The starting design was a 126-residue nanobody with no reliably predicted position on its target, a Paenibacillus protein containing a regulator of ribonuclease activity B domain. All structures and outcomes described here come from computation, not experiment.

Target sequence: MTKYLLIVCLLSLLIGCNNTKENQSVVNVTNNKMILEQYFYSSNEEDLRELSERLKKDGYGINDFKSYELRGETEWYFYSSKEVTEDEINQEDIKSENYAKEYNVGYDGHGFPLE

Starting nanobody: QVQLVESGGGLVQAGGSLRLSCAVSGRTFSVYAAGWFRQAPGKEREFVATIKWSSGRTLYADSVKGRFTISRDTAKNMVFLQMNSLKIEDTALYYCAVSTGGGGPFPPGEEEYAYWGQGTQVTVSS

A model of the two together, with the target as the first chain:
Amino acid sequence: MTKYLLIVCLLSLLIGCNNTKENQSVVNVTNNKMILEQYFYSSNEEDLRELSERLKKDGYGINDFKSYELRGETEWYFYSSKEVTEDEINQEDIKSENYAKEYNVGYDGHGFPLE
Amino acid sequence: QVQLVESGGGLVQAGGSLRLSCAVSGRTFSVYAAGWFRQAPGKEREFVATIKWSSGRTLYADSVKGRFTISRDTAKNMVFLQMNSLKIEDTALYYCAVSTGGGGPFPPGEEEYAYWGQGTQVTVSS
């Protein structure tokens, strides 16, 4: 799907090949927002809970704080949520790695909600 | 939907190495975790290794830890299993599988791997 969308966009650019700023402006005007989910984990519940509270104060949604068994040991996790544009995802990953380091927990990358 | 195609299986002597590949196509944006499972004749399918798609976090079955390495290439939508120090007990049909969606713990339960390849045979001889 994304690959075919890019091909269609390239064909549009070829038709208007001397008009790249106009195409760039149209893309900027129609930037789509998406919900970015970011996953955090730790064997230490208190450390993870402190991070969840910090993220809530910093404006993130906080979801599904709970434990599960990982190879006979208890691991805790939650995920944060935030509305972003596609170009903000890398910055949010970097921020979340720094949050995780500050609170001595693991950062497990990002994902997106399923419909 | 997501489609998976495994390759790289074959016959190898004990102590040898083999690298399995899995090409992931379709709605690859939604992949949460990718894993390798295996099934020997007359046995239940068992977990081998899994990797979180976005973070690269991995988990291995105890029987393969230190010998097998799972990896992925998110740009090429590929999953790999490097198998070293192979044993006769590693003989099995190896499946690539992915889970999609978010909001779950890592690793997902086996039932959450919604998409499976057809499998690639690995046979280890003495």
């Amino acid at each position: 799907m994304t690959k075919y969308l890019l091909i269609v966009c390239l064909l549009s650019l070829l038709i208007g090949c001397n008009n790249t700023k106009e195409n760039q402006s149209v893309v900027n005007v129609t930037n789509n927002k998406m919900i970015l989910e970011q996953y955090f984990y730790s064997s230490n519940e208190e450390d993870l809970r402190e991070l969840s509270e910090r993220l809530k104060k910093d404006g993130y949604g906080i979801n599904d704080f709970k434990s599960y068994e990982l190879r006979g040991e208890t691991e805790w996790y939650f995920y944060s949520s935030k509305e972003v544009t596609e170009d903000e995802i890398n910055q949010e990953d970097i921020k979340s790695e720094n949050y995780a380091k500050e609170y001595n927990v693991g950062y497990d990358g990002h994902g997106f909600p399923l419909e | 939907q997501v489609q998976l195609v495994e390759s790289g299986g074959g016959l190898v002597q004990a102590g040898g190495s083999l690298r399995l590949s899995c090409a992931v196509s379709g709605r690859t944006f939604s992949v949460y975790a990718a894993g390798w499972f295996r099934q020997a004749p007359g046995k239940e399918r068992e977990f081998v290794a899994t990797i979180k798609w976005s973070s690269g976090r991995t988990l291995y079955a105890d029987s393969v830890k230190g010998r097998f390495t799972i990896s992925r290439d998110t740009a090429k939508n590929m999953v790999f299993l490097q198998m070293n120090s192979l044993k006769i007990e590693d003989t099995a049909l190896y499946y690539c599988a992915v889970s999609t969606g978010g909001g779950g713990p890592f690793p997902p339960g086996e039932e959450e791997y919604a998409y499976w390849g057809q499998g690639t045979q690995v046979t280890v001889s003495s």

Numbering runs sequentially along each chain, without an antibody numbering scheme. Residues belong to the nanobody unless identified as the target's.

The first variant combined S54M and S55D in CDR2 with G103Q in CDR3, at positions that had no defined contacts. Once these mutations were introduced, the nanobody became a weaker predicted binder. Its placement remained uncertain, so no contact could explain the decline.

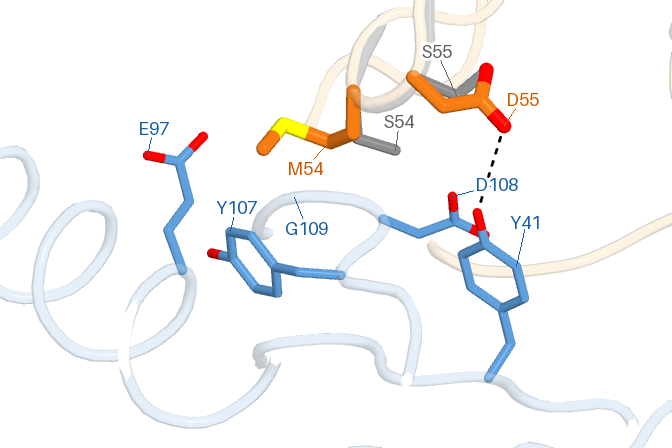
S54M and S55D near target Tyr41, Tyr107 and Asp108, with the old binder overlaid on the new pose (old side chains gray, new ones orange, target residues blue). Throughout, dashed lines are the polar contacts of just the one model drawn; the text goes by what most predictions agree on, which may be fewer bonds.

Next, R57Y in CDR2 and G101D in CDR3 replaced residues with no established partners, making the loops more negative. The computed verdict was an impaired binder. Again no dependable pose emerged, and the starting design was kept.

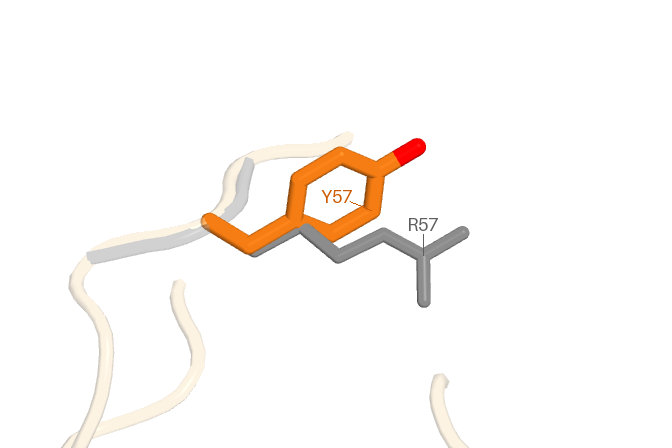
R57Y, with the old binder overlaid on the new pose and no target residue close enough to draw.

L59I in CDR2 and G103I in CDR3 put branched hydrophobic side chains at positions whose contacts were likewise unknown. The predicted outcome was a loss of binding. The model still could not place the nanobody, leaving the cause open.

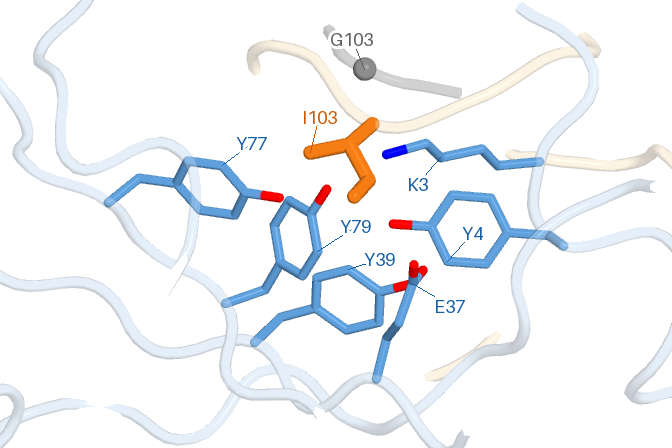
G103I near target Glu37, Tyr39, Tyr77 and Tyr79, with the old binder overlaid on the new pose.

T100W and F106Y changed two CDR3 residues that had no assigned contacts. Predicted binding improved greatly, and this became the best design so far. A defined pose appeared, with Trp100 hydrogen-bonded backbone to backbone with target Phe112 and Tyr106 resting against target Leu70. Engaging both sites may have settled the loop on the target's strands, although neither mutation could be credited alone.

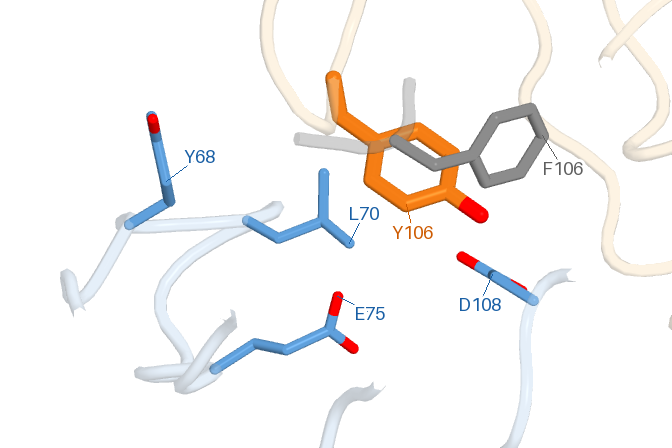
F106Y beside target Tyr68, Leu70 and Glu75.

S30L altered a CDR1 serine lying against target Phe112, and G102M a CDR3 glycine whose backbone bonded to target Tyr39. Judged against the best design so far, the pair diminished predicted binding. Leu30 reached target Leu114 as well as Phe112, and Met102 made a backbone bond with target Phe112 in place of the bond to Tyr39. The pose shifted: CDR2 gained hydrogen bonds to the target backbone at Asp108 and His110, but Arg57 lost its packing on target Tyr41 and its salt bridge to target Glu75. The new contacts apparently did not repay those losses.

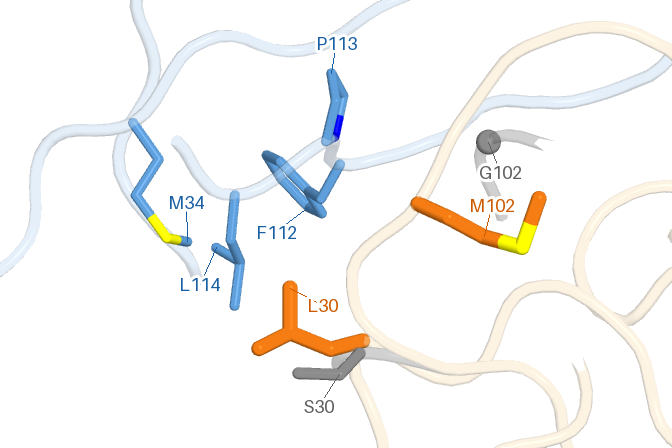
G102M and S30L near target Met34, Phe112 and Leu114, with the old binder overlaid on the new pose.

Y32T removed a CDR1 ring that packed against target Tyr39 and His110 and hydrogen-bonded to target Tyr77. It came with L59P, at a leucine that only grazed target Leu70 and Arg71. This variant was predicted to bind far less strongly, and it no longer had a reliable pose. Threonine was probably too short to replace the ring, while proline may have distorted the CDR2 backbone.

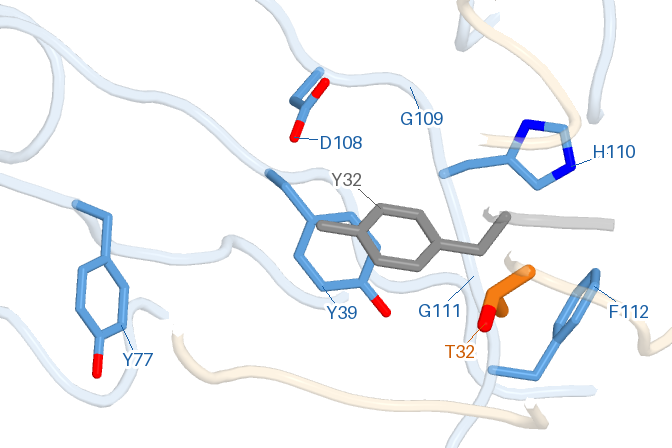
Y32T beside target Tyr39, Tyr77 and His110.

W100S/Y106M replaced the tryptophan bonded to the backbone of target Phe112 and the tyrosine lying on target Leu70. With these mutations, the nanobody became a tighter predicted binder, and both were carried forward. Ser100 kept the backbone bond, which did not require a large side chain. Met106 still packed against target Leu70 and added a bond from its backbone to target Tyr68. Slimmer side chains may have let the loop settle more comfortably.

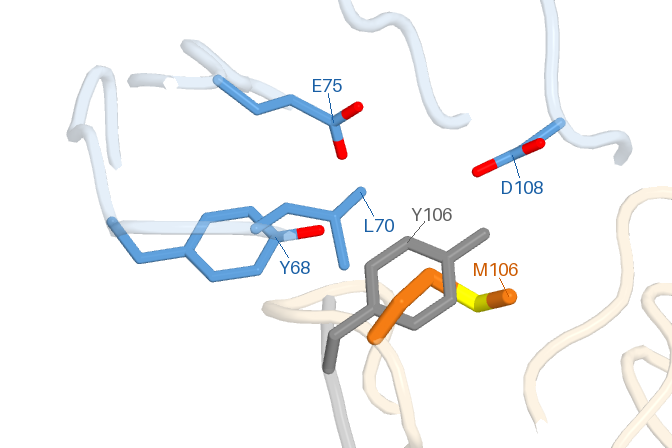
Y106M beside target Tyr68, Leu70 and Glu75.

L59Y/P105Y followed. Leu59 by now packed against target Leu70 and Arg71, and Pro105 in CDR3 against target Tyr68 and Tyr77. The computed verdict was an improved binder, which became the best design so far. Each tyrosine kept its predecessor's partners. Broader rings might have covered these patches better, but the contacts alone did not explain the gain.

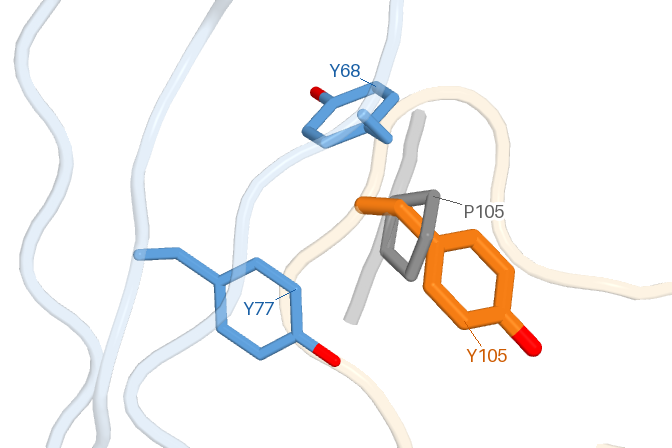
P105Y beside target Tyr68 and Tyr77.

The next variant was K52N/S54M/G104S. Lys52 in CDR2 packed against target Asp108 and formed a salt bridge with it. Ser54 only skimmed target Glu97 and the Tyr107 to Gly109 stretch, while Gly104 brushed target Tyr39, Tyr68 and Tyr77. The outcome was a predicted gain in binding, and all three mutations were kept.

Asn52 stayed against target Asp108, trading the salt bridge for a hydrogen bond to its backbone. Met54 packed against target Asp93, Tyr107 and Gly109, whereas Ser104 remained marginal. Elsewhere, Gly102 gained a backbone bond with target Phe112, and the Gly103 backbone bonded to target Glu37 and Tyr77. Fuller CDR2 packing and a better anchored CDR3 plausibly outweighed the packing lost by Tyr32 on target Gly109 and His110 and by Met106 on target Leu70.

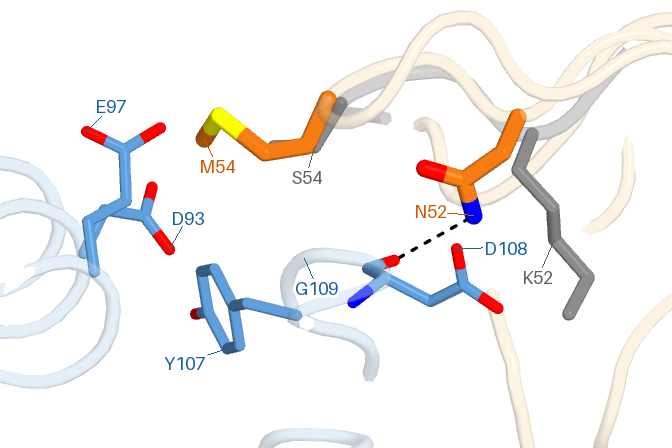
S54M and K52N beside target Asp93, Tyr107, Asp108 and Gly109.

Y32R/S55N changed the tyrosine now resting on target Tyr39 and Asp108, and a serine hydrogen-bonded to that same aspartate. Predicted binding worsened sharply. Arg32 still met target Tyr39 and bonded to target Tyr77, and Asn55 bonded to target Asp108 and the backbone of target Tyr107. Phe29 also gained contact with target Met34. However, position 32 no longer packed on the aspartate, and Gly103 lost its bond to target Tyr77. As with Y32T, removing the ring may have been costly, though neither change was tested alone.

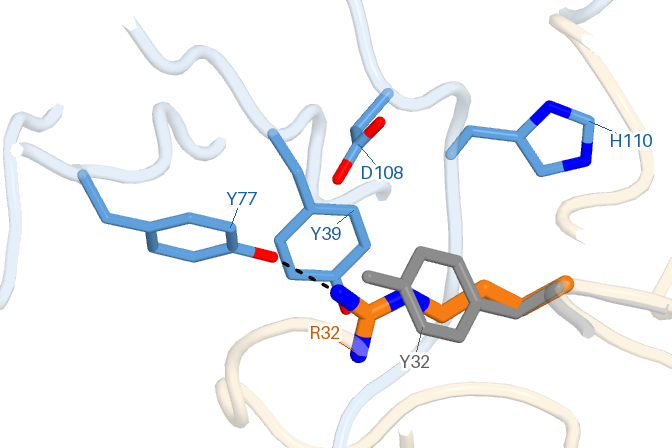
Y32R beside target Tyr39, Tyr77 and Asp108.

Y59Q/S100Y/Y105R replaced Tyr59, which lay on target Leu70 and Arg71, Ser100, which bonded to the backbone of target Phe112, and Tyr105, which lay on target Tyr68 and Tyr77. Relative to the best design so far, predicted binding was greatly diminished. Tyr100 preserved the backbone bond, but Gln59 and Arg105 made only glancing contact, and Gly103 lost its bonds to target Glu37 and Tyr77. Flexible polar side chains seemed poor substitutes for rings on these patches.

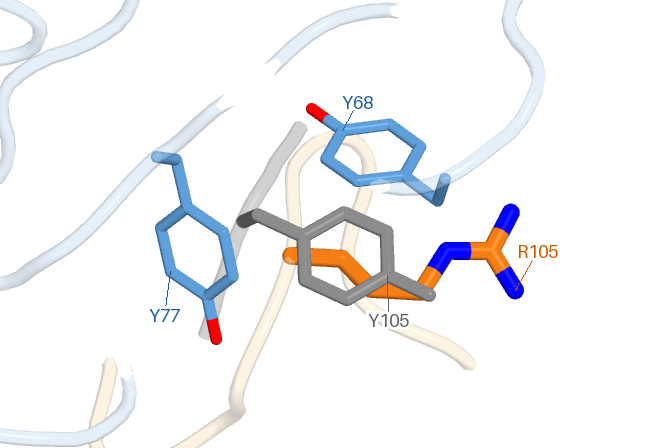
Y105R beside target Tyr68 and Tyr77.

S100Y was then paired with M106V, at residues whose backbones bonded to target Phe112 and Tyr68, respectively. The variant was expected to bind much less strongly. Tyr100 again kept its bond, but Val106 packed against target Tyr77 and gave up the bond to target Tyr68, while Gly103 lost its bond to target Tyr77. The branched valine may have reshaped the loop, or bulk at position 100 may have hindered it, although tryptophan had been accommodated there earlier.

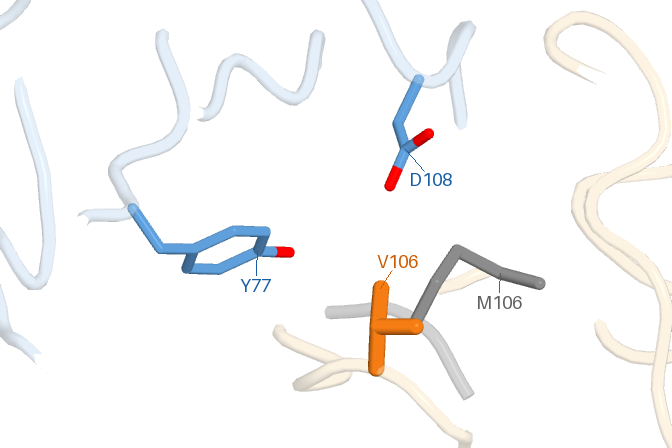
M106V beside target Tyr77 and Asp108.

S55L/R57S/G103I altered a set of polar contacts. Ser55 bonded to target Asp108, Arg57 packed on target Tyr41 and formed salt bridges with target Glu75 and Asp108, and the Gly103 backbone bonded to target Glu37 and Tyr77. Once these mutations were made, the nanobody became a far weaker predicted binder, with no dependable pose. Leucine could not supply the hydroxyl, nor serine the charge, that suited these acidic residues, and isoleucine may have crowded the CDR3 loop.

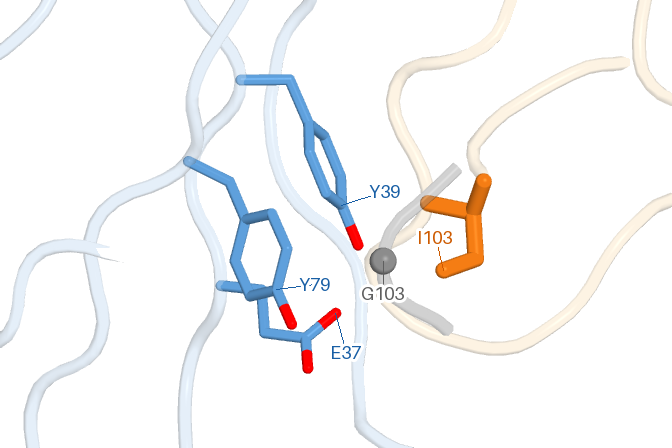
G103I near target Glu37, Tyr39 and Tyr79, with the variant overlaid on the earlier pose.

S104N/Y105N changed a serine in light contact with target Tyr39 and Tyr77, along with the ring packed on target Tyr68 and Tyr77. The computed verdict was a severely impaired binder. The pose moved, and although the Asn104 backbone bonded to target Tyr68, Asn105 scarcely reached that residue. Gly103 lost its bonds to target Glu37 and Tyr77, suggesting that packing at position 105 had helped hold the loop in place.

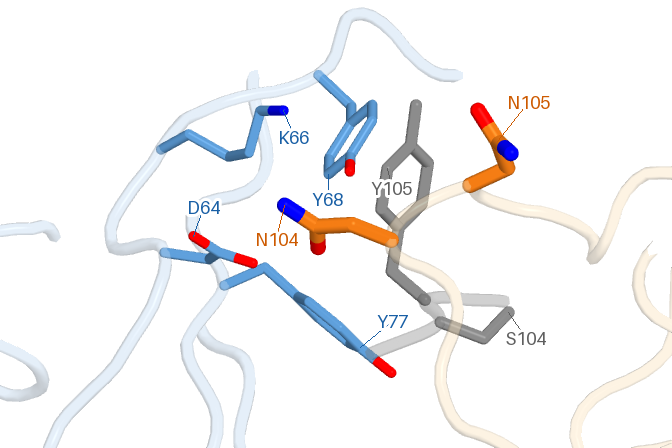
S104N and Y105N near target Asp64, Tyr68 and Tyr77.

G103Y/Y105W enlarged the glycine bonded to target Glu37 and Tyr77 and the tyrosine lying on target Tyr68 and Tyr77. The outcome was a predicted loss of binding. Trp105 kept the same partners. Tyr103 packed against target Glu37, Tyr79, Pro113 and Leu114, and hydrogen-bonded to the glutamate and the leucine's backbone. Yet the glycine's backbone bonds were gone, as was the bond between Gly102 and target Phe112. A close backbone fit seemed to matter more here than added side-chain contact.

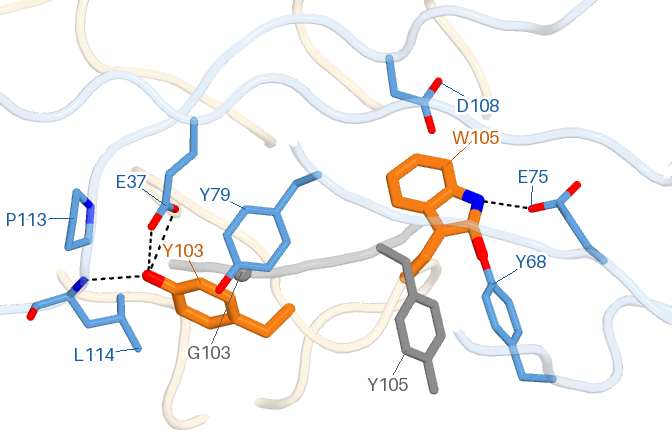
G103Y and Y105W near target Glu37, Tyr68, Tyr79, Pro113 and Leu114.

Y105P/M106F restored the starting residues where Tyr105 packed on target Tyr68 and Tyr77 and the Met106 backbone bonded to target Tyr68. Predicted binding held about level, and the best design so far was retained. Pro105 and Phe106 preserved those same contacts, suggesting that proline's compact ring could also serve against the target's tyrosines.

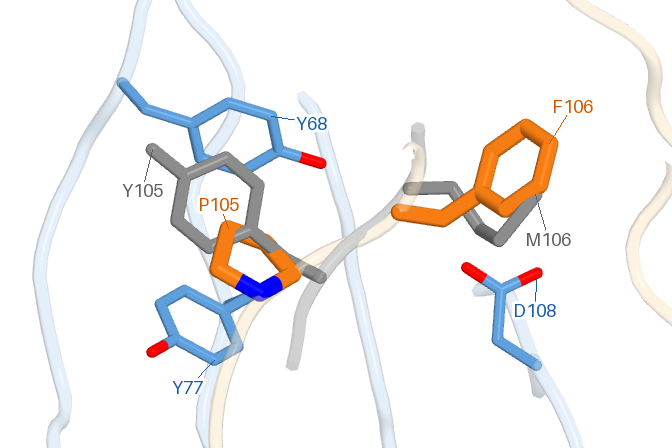
Y105P and M106F beside target Tyr68 and Tyr77.

The best design overall therefore carried K52N/S54M/L59Y/T100S/G104S/P105Y/F106M. It had a confidently modelled interface and was predicted to bind far better than the starting nanobody.

Final nanobody: QVQLVESGGGLVQAGGSLRLSCAVSGRTFSVYAAGWFRQAPGKEREFVATINWMSGRTYYADSVKGRFTISRDTAKNMVFLQMNSLKIEDTALYYCAVSSGGGSYMPPGEEEYAYWGQGTQVTVSS

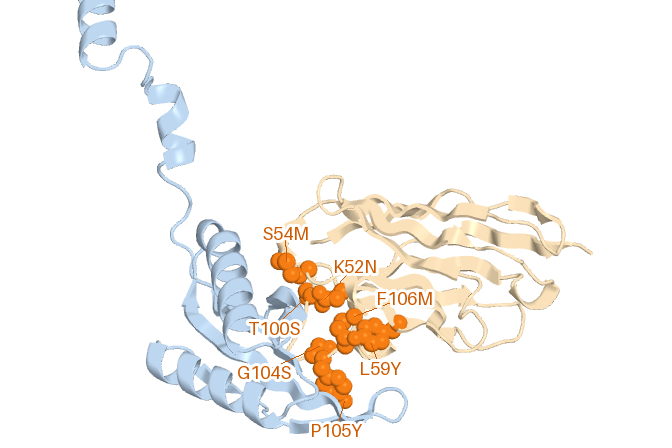
The final complex, with the target pale blue, the binder pale orange and side chains that differ from the start as orange spheres.

On this target, the predictions favored a CDR3 that bound largely through its backbone. Ser100, Gly102 and Gly103 together engaged target Phe112, Glu37, Tyr39 and Tyr77, with small residues apparently allowing the close approach. Position 105 suited tyrosine or proline against target Tyr68 and Tyr77, and position 106 suited methionine or phenylalanine.

Around this loop, the favored design placed aromatic rings at position 32 against target Tyr39 and at position 59 against target Leu70 and Arg71. The unchanged Phe29 lay against target Glu86, Ile89 and Phe112. CDR2 met target Asp108 with polar Asn52 and Ser55 and positive Arg57, which also paired with target Glu75, while Met54 supplied packing beside target Tyr107.

The predictions disfavored variants that put bulk at positions 102 or 103, replaced the rings at 32, 59 or 105 with non-aromatic polar residues, or removed Arg57. Because mutations were always combined, these preferences remained inferences, but new contacts generally did not compensate when the CDR3 backbone lost its hold on the target.